# Mutating a minibinder against an HTH tetR-type domain-containing protein

The target was an HTH tetR-type domain-containing protein.

Target sequence: MPKLRPETRVERRQLLIDAAWRCAAIRGFRDLTVDDVCAEAGVSKGAFYGYFEHKQDLLLALLDDDSRALDGELDAITASSSSGVERVRRFARAMLVRGDDSARVQVRADLWADLLTEQLVRERLAVATQRRRELVRGWIEEAVASGELVAIPANALASILLALTDGLMLHGALDPSGFRWQNIRRAIDVMLGGIAAG

Starting binder: MDLEDILEELFDEFEEHLEDNPELDKYFGDIDVMQGFFVLFLEDFLDKLFDDDDDDEDDERRRREIYREARDRFRDFYYRLKRRRR

All structures and binding outcomes described here were predicted by computation, and none was measured in an assay.

## Round 1: R75E/Y79F

Both mutations fell in binder helix 4, where Arg75 formed a salt bridge with target Asp18 and Tyr79 had no consistent partner. The variant's predicted affinity was far lower than that of its parent, the starting design, which was retained.

The variant could not be placed reliably on the target. A glutamate facing Asp18 would plausibly turn attraction into repulsion, although the loss of the tyrosine hydroxyl may also have mattered.

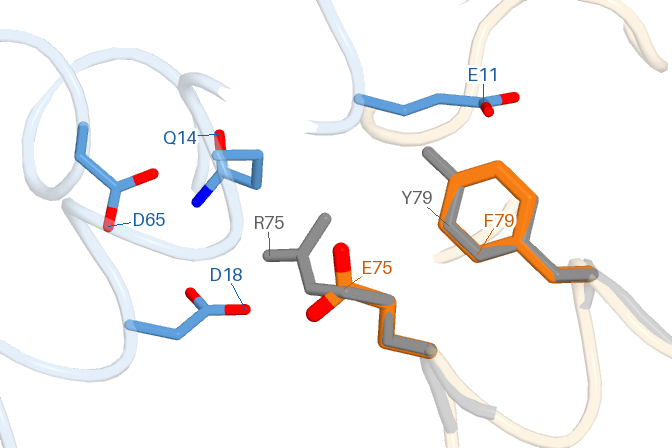
R75E/Y79F laid onto the parent's pose, with old side chains in gray, new ones in orange, and target Glu11, Gln14, Asp18 and Asp65 in blue. Dashes in these pictures mark polar contacts in a single prediction; some don't hold up in repeat predictions, and the text doesn't count them.

## Round 2: D55E/E57K/R75P

In the parent, loop residue Asp55 grazed target Asn183, while in helix 4 Glu57 lay against target Arg180 and Arg75 paired with target Asp18. With these mutations, engagement was predicted to be roughly preserved, and the parent stayed.

Glu55 made a backbone hydrogen bond to Arg180, Lys57 still rested on that arginine, and binder Glu60 gained a salt bridge to it while losing a hydrogen bond to the backbone of target Gln182. Pro75 had no stable contact, and binder Val39 came off target Glu73. The gains around Arg180 may have offset the losses.

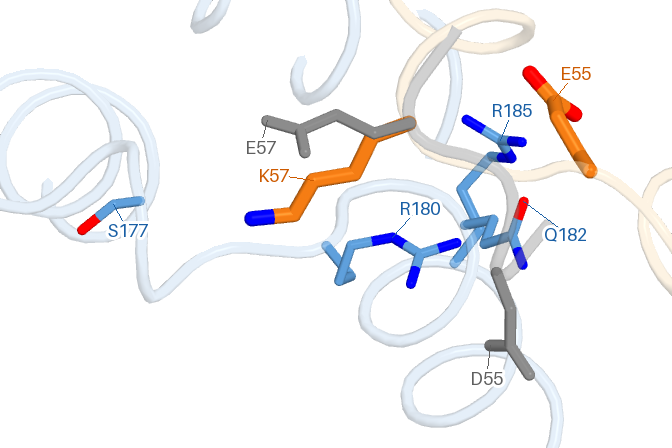
D55E/E57K near target Ser177, Arg180, Gln182 and Arg185, with the parent laid onto the new pose.

## Round 3: F37D/D54E/R68E

Binder Phe37, in helix 3, sat on target Ala76, loop residue Asp54 touched target Gln182, and Arg68 of helix 4 had no regular partner. The variant was modelled as a much worse binder and was dropped.

No dependable binding geometry emerged. Putting a carboxylate where a ring had covered a methyl group was probably costly, but that effect could not be separated from the other two.

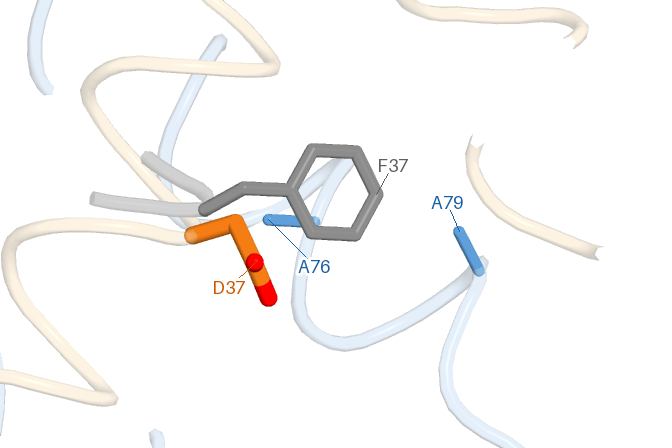
F37D beside target Ala76 and Ala79.

## Round 4: D53A/R63K/D72F

Neither Asp53 in the binder's loop nor Asp72 in helix 4 had a lasting contact, whereas Arg63, also in helix 4, lay near the like charges of target Arg93 and Arg185. The computed consequence for complex formation was a gain, and this variant became the parent.

Phe72 packed against target Arg22, while Ala53 and Lys63 made no persistent contacts. Binder Glu43 gained a salt bridge to target Arg90 and binder Arg75 one to target Asp65, though binder Glu60 lost its hydrogen bond to the backbone of target Gln182. New packing and reduced repulsion were both plausible contributors.

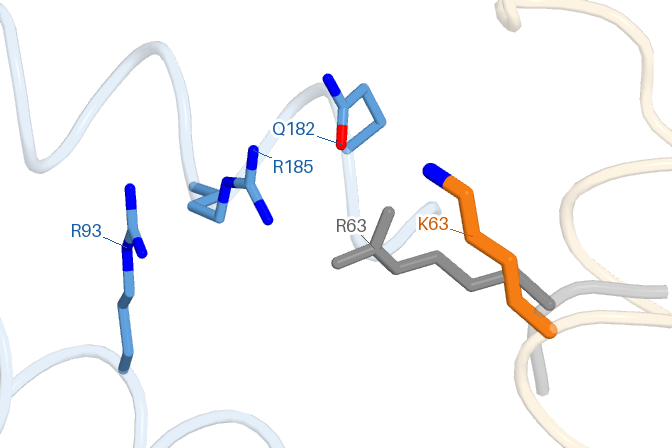
R63K with target Arg93, Gln182 and Arg185.

## Round 5: F72V

This mutation replaced only the helix 4 ring that lay on target Arg22. The valine form was predicted to grip the target less tightly, so Phe72 was kept.

Val72 made no sustained contact. A broad aromatic face can lie along an arginine side chain, whereas valine was probably too short to reach and is also less comfortable in a helix. This suggested that Phe72 had supplied part of the preceding gain.

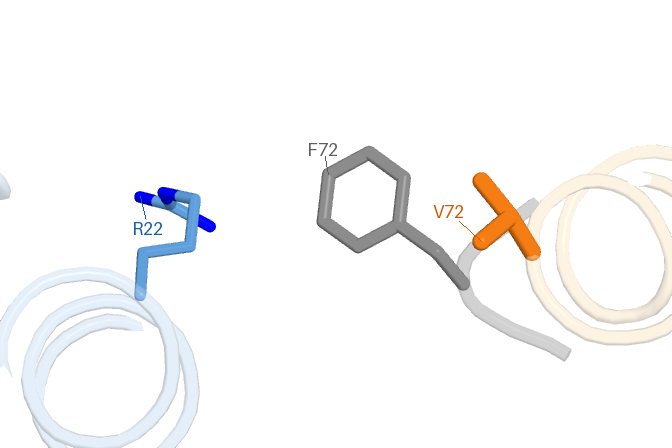
F72V opposite target Arg22.

## Round 6: V39I

Val39, in binder helix 3, rested against target Glu73. In predicted binding, the isoleucine variant was about indistinguishable from the parent, and it was not adopted.

Ile39 only brushed Glu73, and the salt bridge from binder Glu43 to target Arg90 disappeared. An extra carbon apparently had little to offer beside this charged residue.

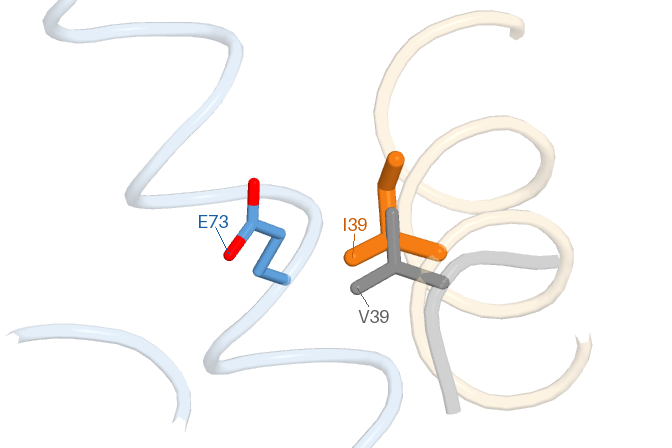
V39I next to target Glu73.

## Round 7: R75M

Binder Arg75 by now lay against target Gln14 and bridged target Asp18 and Asp65. Computed affinity was lower with methionine, and the arginine remained.

Met75 made only glancing contact with Asp18. Methionine is long but has neither a charge nor a side-chain hydrogen-bond donor, so it probably suited this acidic patch poorly. Proline had been tolerated here in round 2, but alongside mutations that may have compensated.

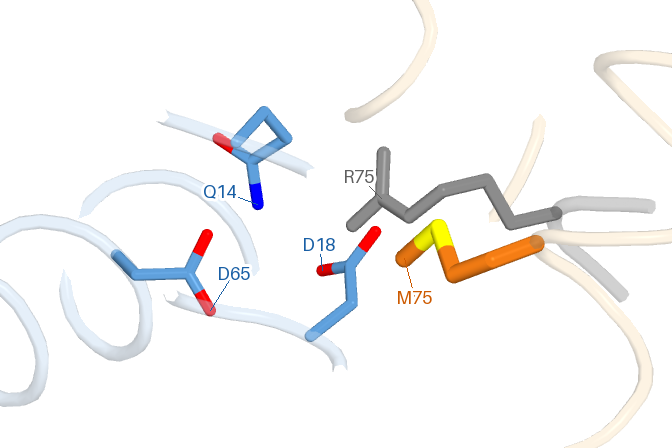
R75M among target Gln14, Asp18 and Asp65.

## Round 8: L40A/D55G

Leu40 of binder helix 3 nestled against target Ala76, Ile77 and Arg90. In the loop, Asp55 made a backbone hydrogen bond to target Arg180 and a salt bridge to target Arg186. Engagement was predicted to be severely impaired, and the pair was discarded.

The variant had no trustworthy placement. Alanine would leave a gap in the nonpolar packing, while glycine would remove a charge and loosen the loop, and either could have been responsible.

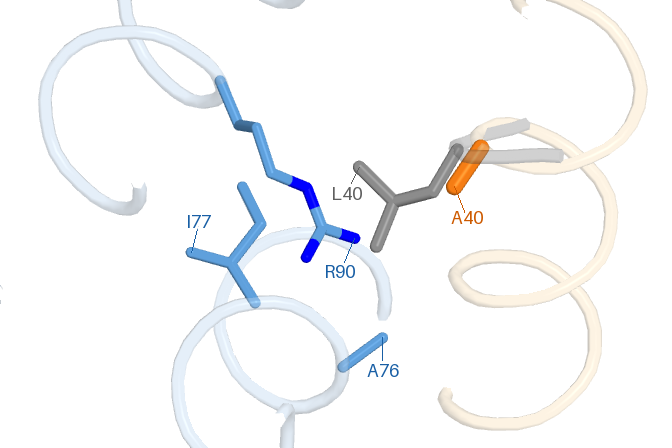
L40A with target Ala76, Ile77 and Arg90.

## Round 9: D47N/R64M/R71K

Asp47 in binder helix 3 bridged target Arg93 and Arg185. In helix 4, Arg64 paired with target Asp100, lay on target Trp181 and hydrogen-bonded to the backbone of target Phe179, while Arg71 paired with target Glu73 near target Arg98. The prediction was for a worse binder, and the parent stood.

Asn47 lost both bridges, Met64 merely packed against target Asp100 and Asp101, and Lys71 kept the arginine's contacts. Binder Glu43 and Asp44 also lost their bridges to target Arg90. The two neutralizing mutations therefore seemed likelier causes than R71K.

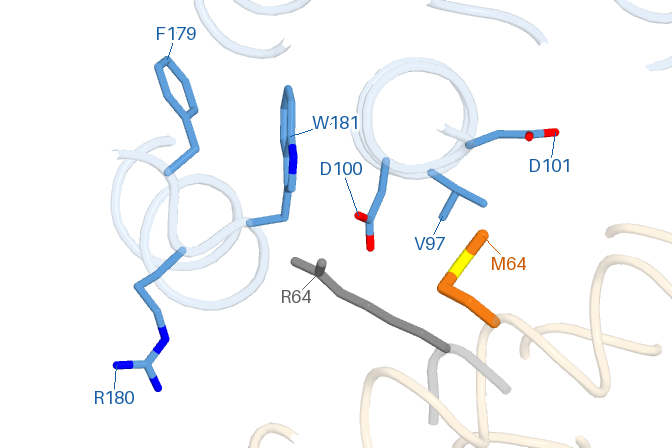
R64M amid target Val97, Asp100, Asp101, Phe179, Arg180 and Trp181.

## Round 10: G36S/D54S

Gly36 of binder helix 3 skimmed target Gly72, Glu73 and Ala76, and loop residue Asp54 lightly touched target Gln182 and Arg186. The modelled effect on complex formation was a large loss, and neither mutation was carried forward.

No bound arrangement could be assigned with confidence. Glycine lets helices approach closely, so even serine may have been too large, though removing an acid near Arg186 could also have contributed.

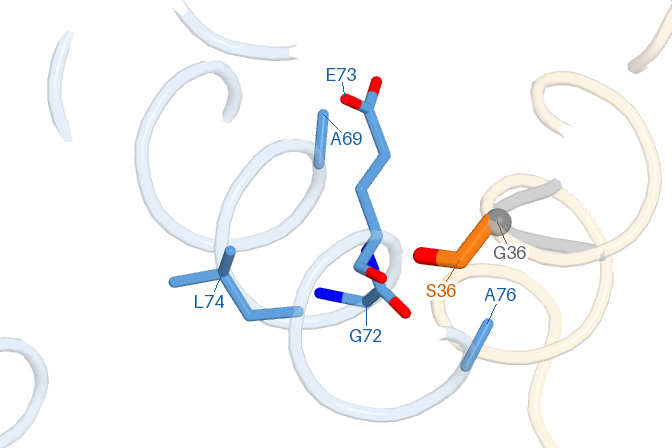
G36S laid onto the parent's pose, facing target Ala69, Gly72, Glu73, Leu74 and Ala76.

## Round 11: R68L

The binder's Arg68, in helix 4, made only marginal contact with target Asp100. The leucine form was expected to hold the target more tightly, and it became the parent.

The contacts did not explain this gain. Leu68 had no consistent partner in this model, binder Lys63 came near the like charge of target Arg185, and binder Glu43 lost its bridge to target Arg90.

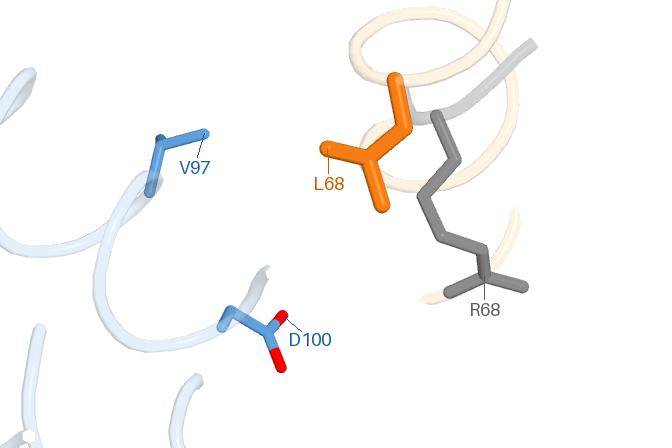
R68L near target Val97 and Asp100.

## Round 12: D32S/E43D/Y79K

In binder helix 3, Asp32 formed a salt bridge with target Arg68 and Glu43 lay along target Arg93. In helix 4, Tyr79 now rested on target Glu11. Predicted binding was far looser than the parent's, and the variant was set aside.

Ser32 hydrogen-bonded to the backbone of target Arg68, and Asp43 bridged to Arg93. Lys79 found no stable partner, and binder Arg86 lost its salt bridge to target Glu7. A weaker hold on the target's N-terminal segment was one plausible cause, and the lost ion pair at binder position 32 another.

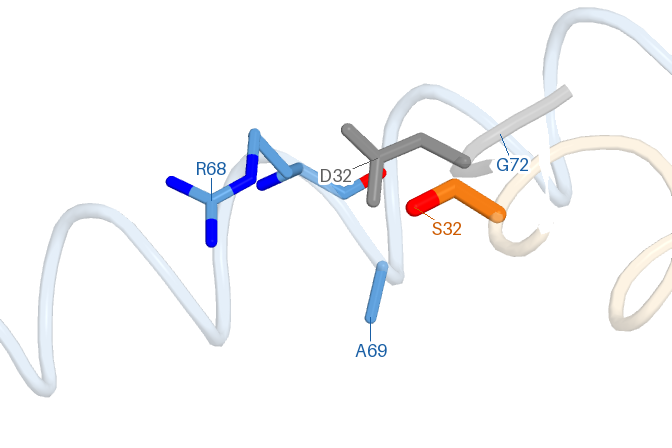
D32S beside target Arg68, Ala69 and Gly72.

## Round 13: V33I/F37Y/Y79H

Val33 of binder helix 3 grazed target Gly72, Asp75 and Ala76. Binder Phe37 covered target Ala76, Ala79 and Ser80, and binder Tyr79 touched target Glu11. The variant's computed affinity was much lower, leaving the parent in place.

Ile33 packed more fully on Asp75 and Ala76, but Tyr37 kept only Ala76. His79 had no lasting contact, and binder Arg86 again parted from target Glu7. That recurrence pointed toward a role for Tyr79, although the reduced packing at position 37 was also suspect.

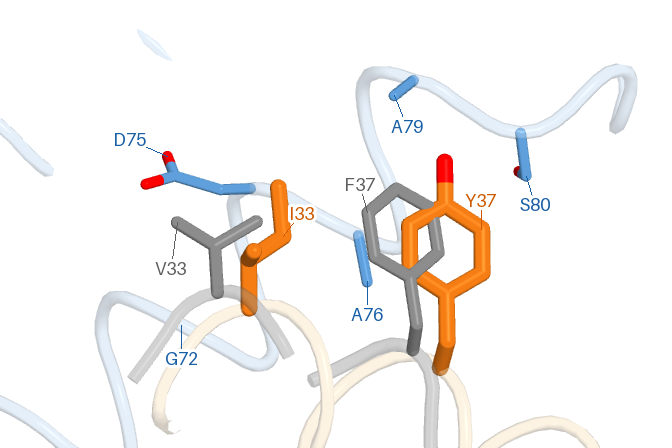
V33I/F37Y against target Gly72, Asp75, Ala76, Ala79 and Ser80.

## Round 14: E43D/D47N/F72E

Binder Glu43 packed against target Arg93, binder Asp47 paired with the same arginine, and binder Phe72 lay on target Arg22. With these mutations, engagement was expected to be greatly impaired, and none was kept.

Asp43 formed a salt bridge to Arg93, but Asn47 and Glu72 had no steady partners. Glutamate thus failed to pair with Arg22 despite its complementary charge. This fitted the preference for a ring inferred in round 5, though the other mutations may have shared the cost.

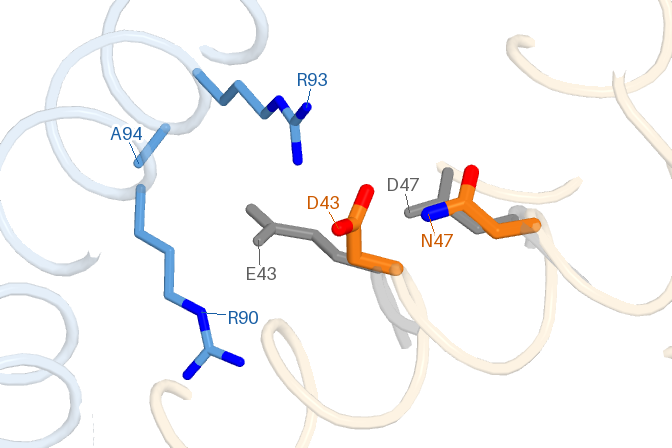
E43D/D47N with target Arg90, Arg93 and Ala94.

## Round 15: L40I/E43Q/D55T

Binder Leu40 sat against target Ala76, Ile77 and Arg90, binder Glu43 lay on target Arg93, and loop residue Asp55 bridged to target Arg186. The calculation showed no appreciable difference in complex formation, so the parent was retained.

Ile40 kept the leucine's partners, while Gln43 only brushed target Arg93, Ala94 and Val97. Thr55 hydrogen-bonded to target Gln182, and binder Glu57 gained a bridge to target Arg180. Conserved bulk at position 40 and alternative polar contacts around the loop probably maintained the balance.

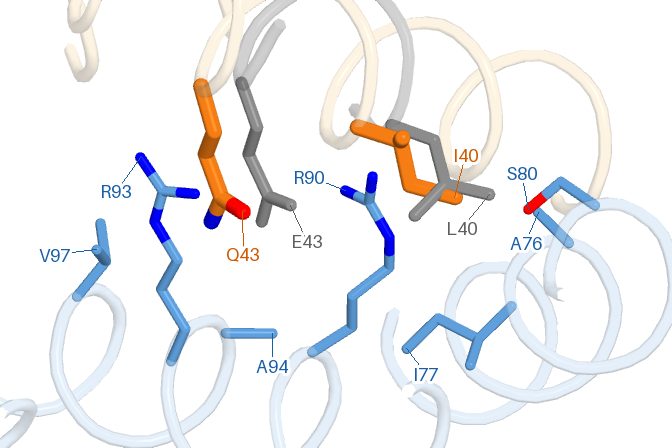
L40I/E43Q alongside target Ala76, Ile77, Ser80, Arg90, Arg93, Ala94 and Val97.

## Round 16: D32Y/R75H

Asp32 in binder helix 3 paired with target Arg68, while Arg75 in helix 4 contacted target Gln14, Asp18 and Asp65. This form was predicted to grip the target more tightly and became the parent.

Tyr32 lay across target Arg68 and Ala69 and hydrogen-bonded to Asp65. His75 packed against Gln14 and Asp18 and hydrogen-bonded to both. Each ring combined surface contact with polar bonding, and the tyrosine took up the aspartate that position 75 had released. The two may have been complementary, but neither was tested alone.

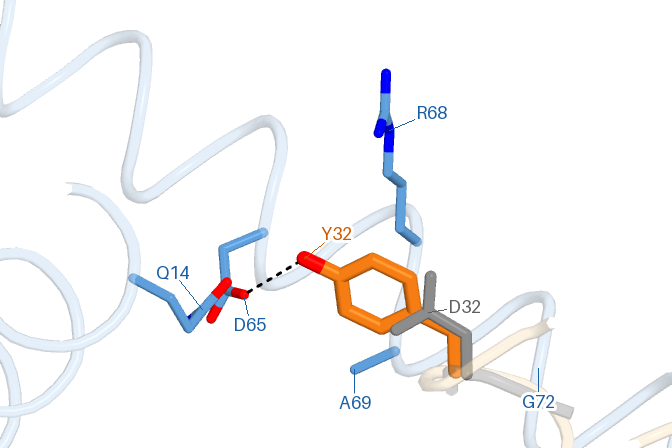
D32Y with target Gln14, Asp65, Arg68, Ala69 and Gly72.

## Round 17: F37N/V39F

In binder helix 3, Phe37 covered target Ala76 and Ala79, and Val39 touched target Glu73. Modelled binding was far looser than the parent's, and the variant was dropped.

Asn37 scarcely reached Ala76, and Phe39 only grazed Glu73 despite its size. Lost nonpolar packing at position 37 was the likelier explanation, consistent with rounds 3 and 13, although a cost from Phe39 could not be excluded.

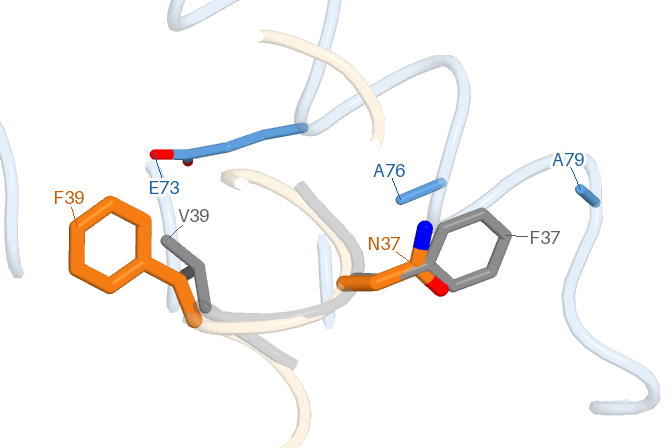
F37N/V39F near target Glu73, Ala76 and Ala79.

## The best design and what the predictions favored

The best design came from round 16 and carried D32Y/D53A/R63K/R68L/D72F/R75H. It was predicted to bind far better than the starting design, with a confidently modelled interface.

Final binder: MDLEDILEELFDEFEEHLEDNPELDKYFGDIYVMQGFFVLFLEDFLDKLFDDADDDEDDERRKREIYLEARFRFHDFYYRLKRRRR

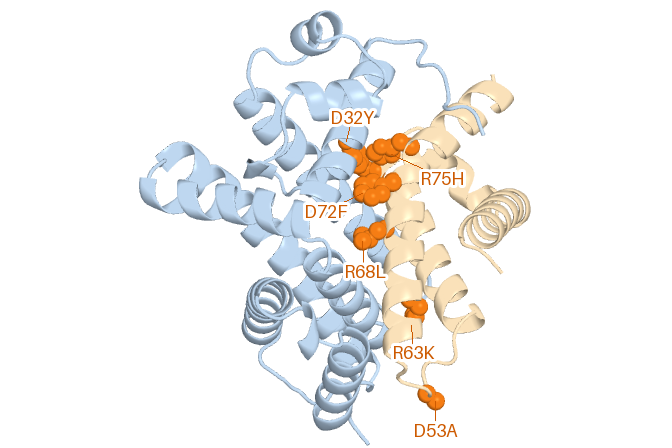
The whole final complex, with the target in pale blue, the binder in pale orange and side chains that differ from the start as orange spheres.

On binder helix 3, the predictions favored nonpolar packing around target Ala76, Ile77 and Ala79, supplied by Phe37 and by leucine or isoleucine at position 40, with Gly36 probably allowing close approach. Tyrosine at position 32 suited target Asp65 and Arg68. Acids at positions 43, 44 and 47 met target Arg90, Arg93 and Arg185, although glutamine at 43 was tolerated in one combination. In the loop, an acidic or polar residue at 55 suited the region around target Arg180.

On helix 4, they favored positive charges at 64 and 71 opposite target Asp100 and Glu73, with Tyr67 on target Val97. Leucine was preferred to arginine at 68, and it contacted target Asp101 in the final model. Position 72 did best with an aromatic ring, which finally lay against target Trp21 and Arg22, and position 75 with a hydrogen-bond donor facing target Asp18. Binder Tyr79, Arg80, Arg83 and Arg86 held the target's N-terminal segment.

The clearest things to avoid, each isolated by a single mutation, were valine at 72 and methionine at 75. Evidence from combined mutations also argued against replacing Gly36, Phe37, Asp54 or Tyr79, shortening Leu40 or Glu43, and neutralizing Asp47 or Arg64.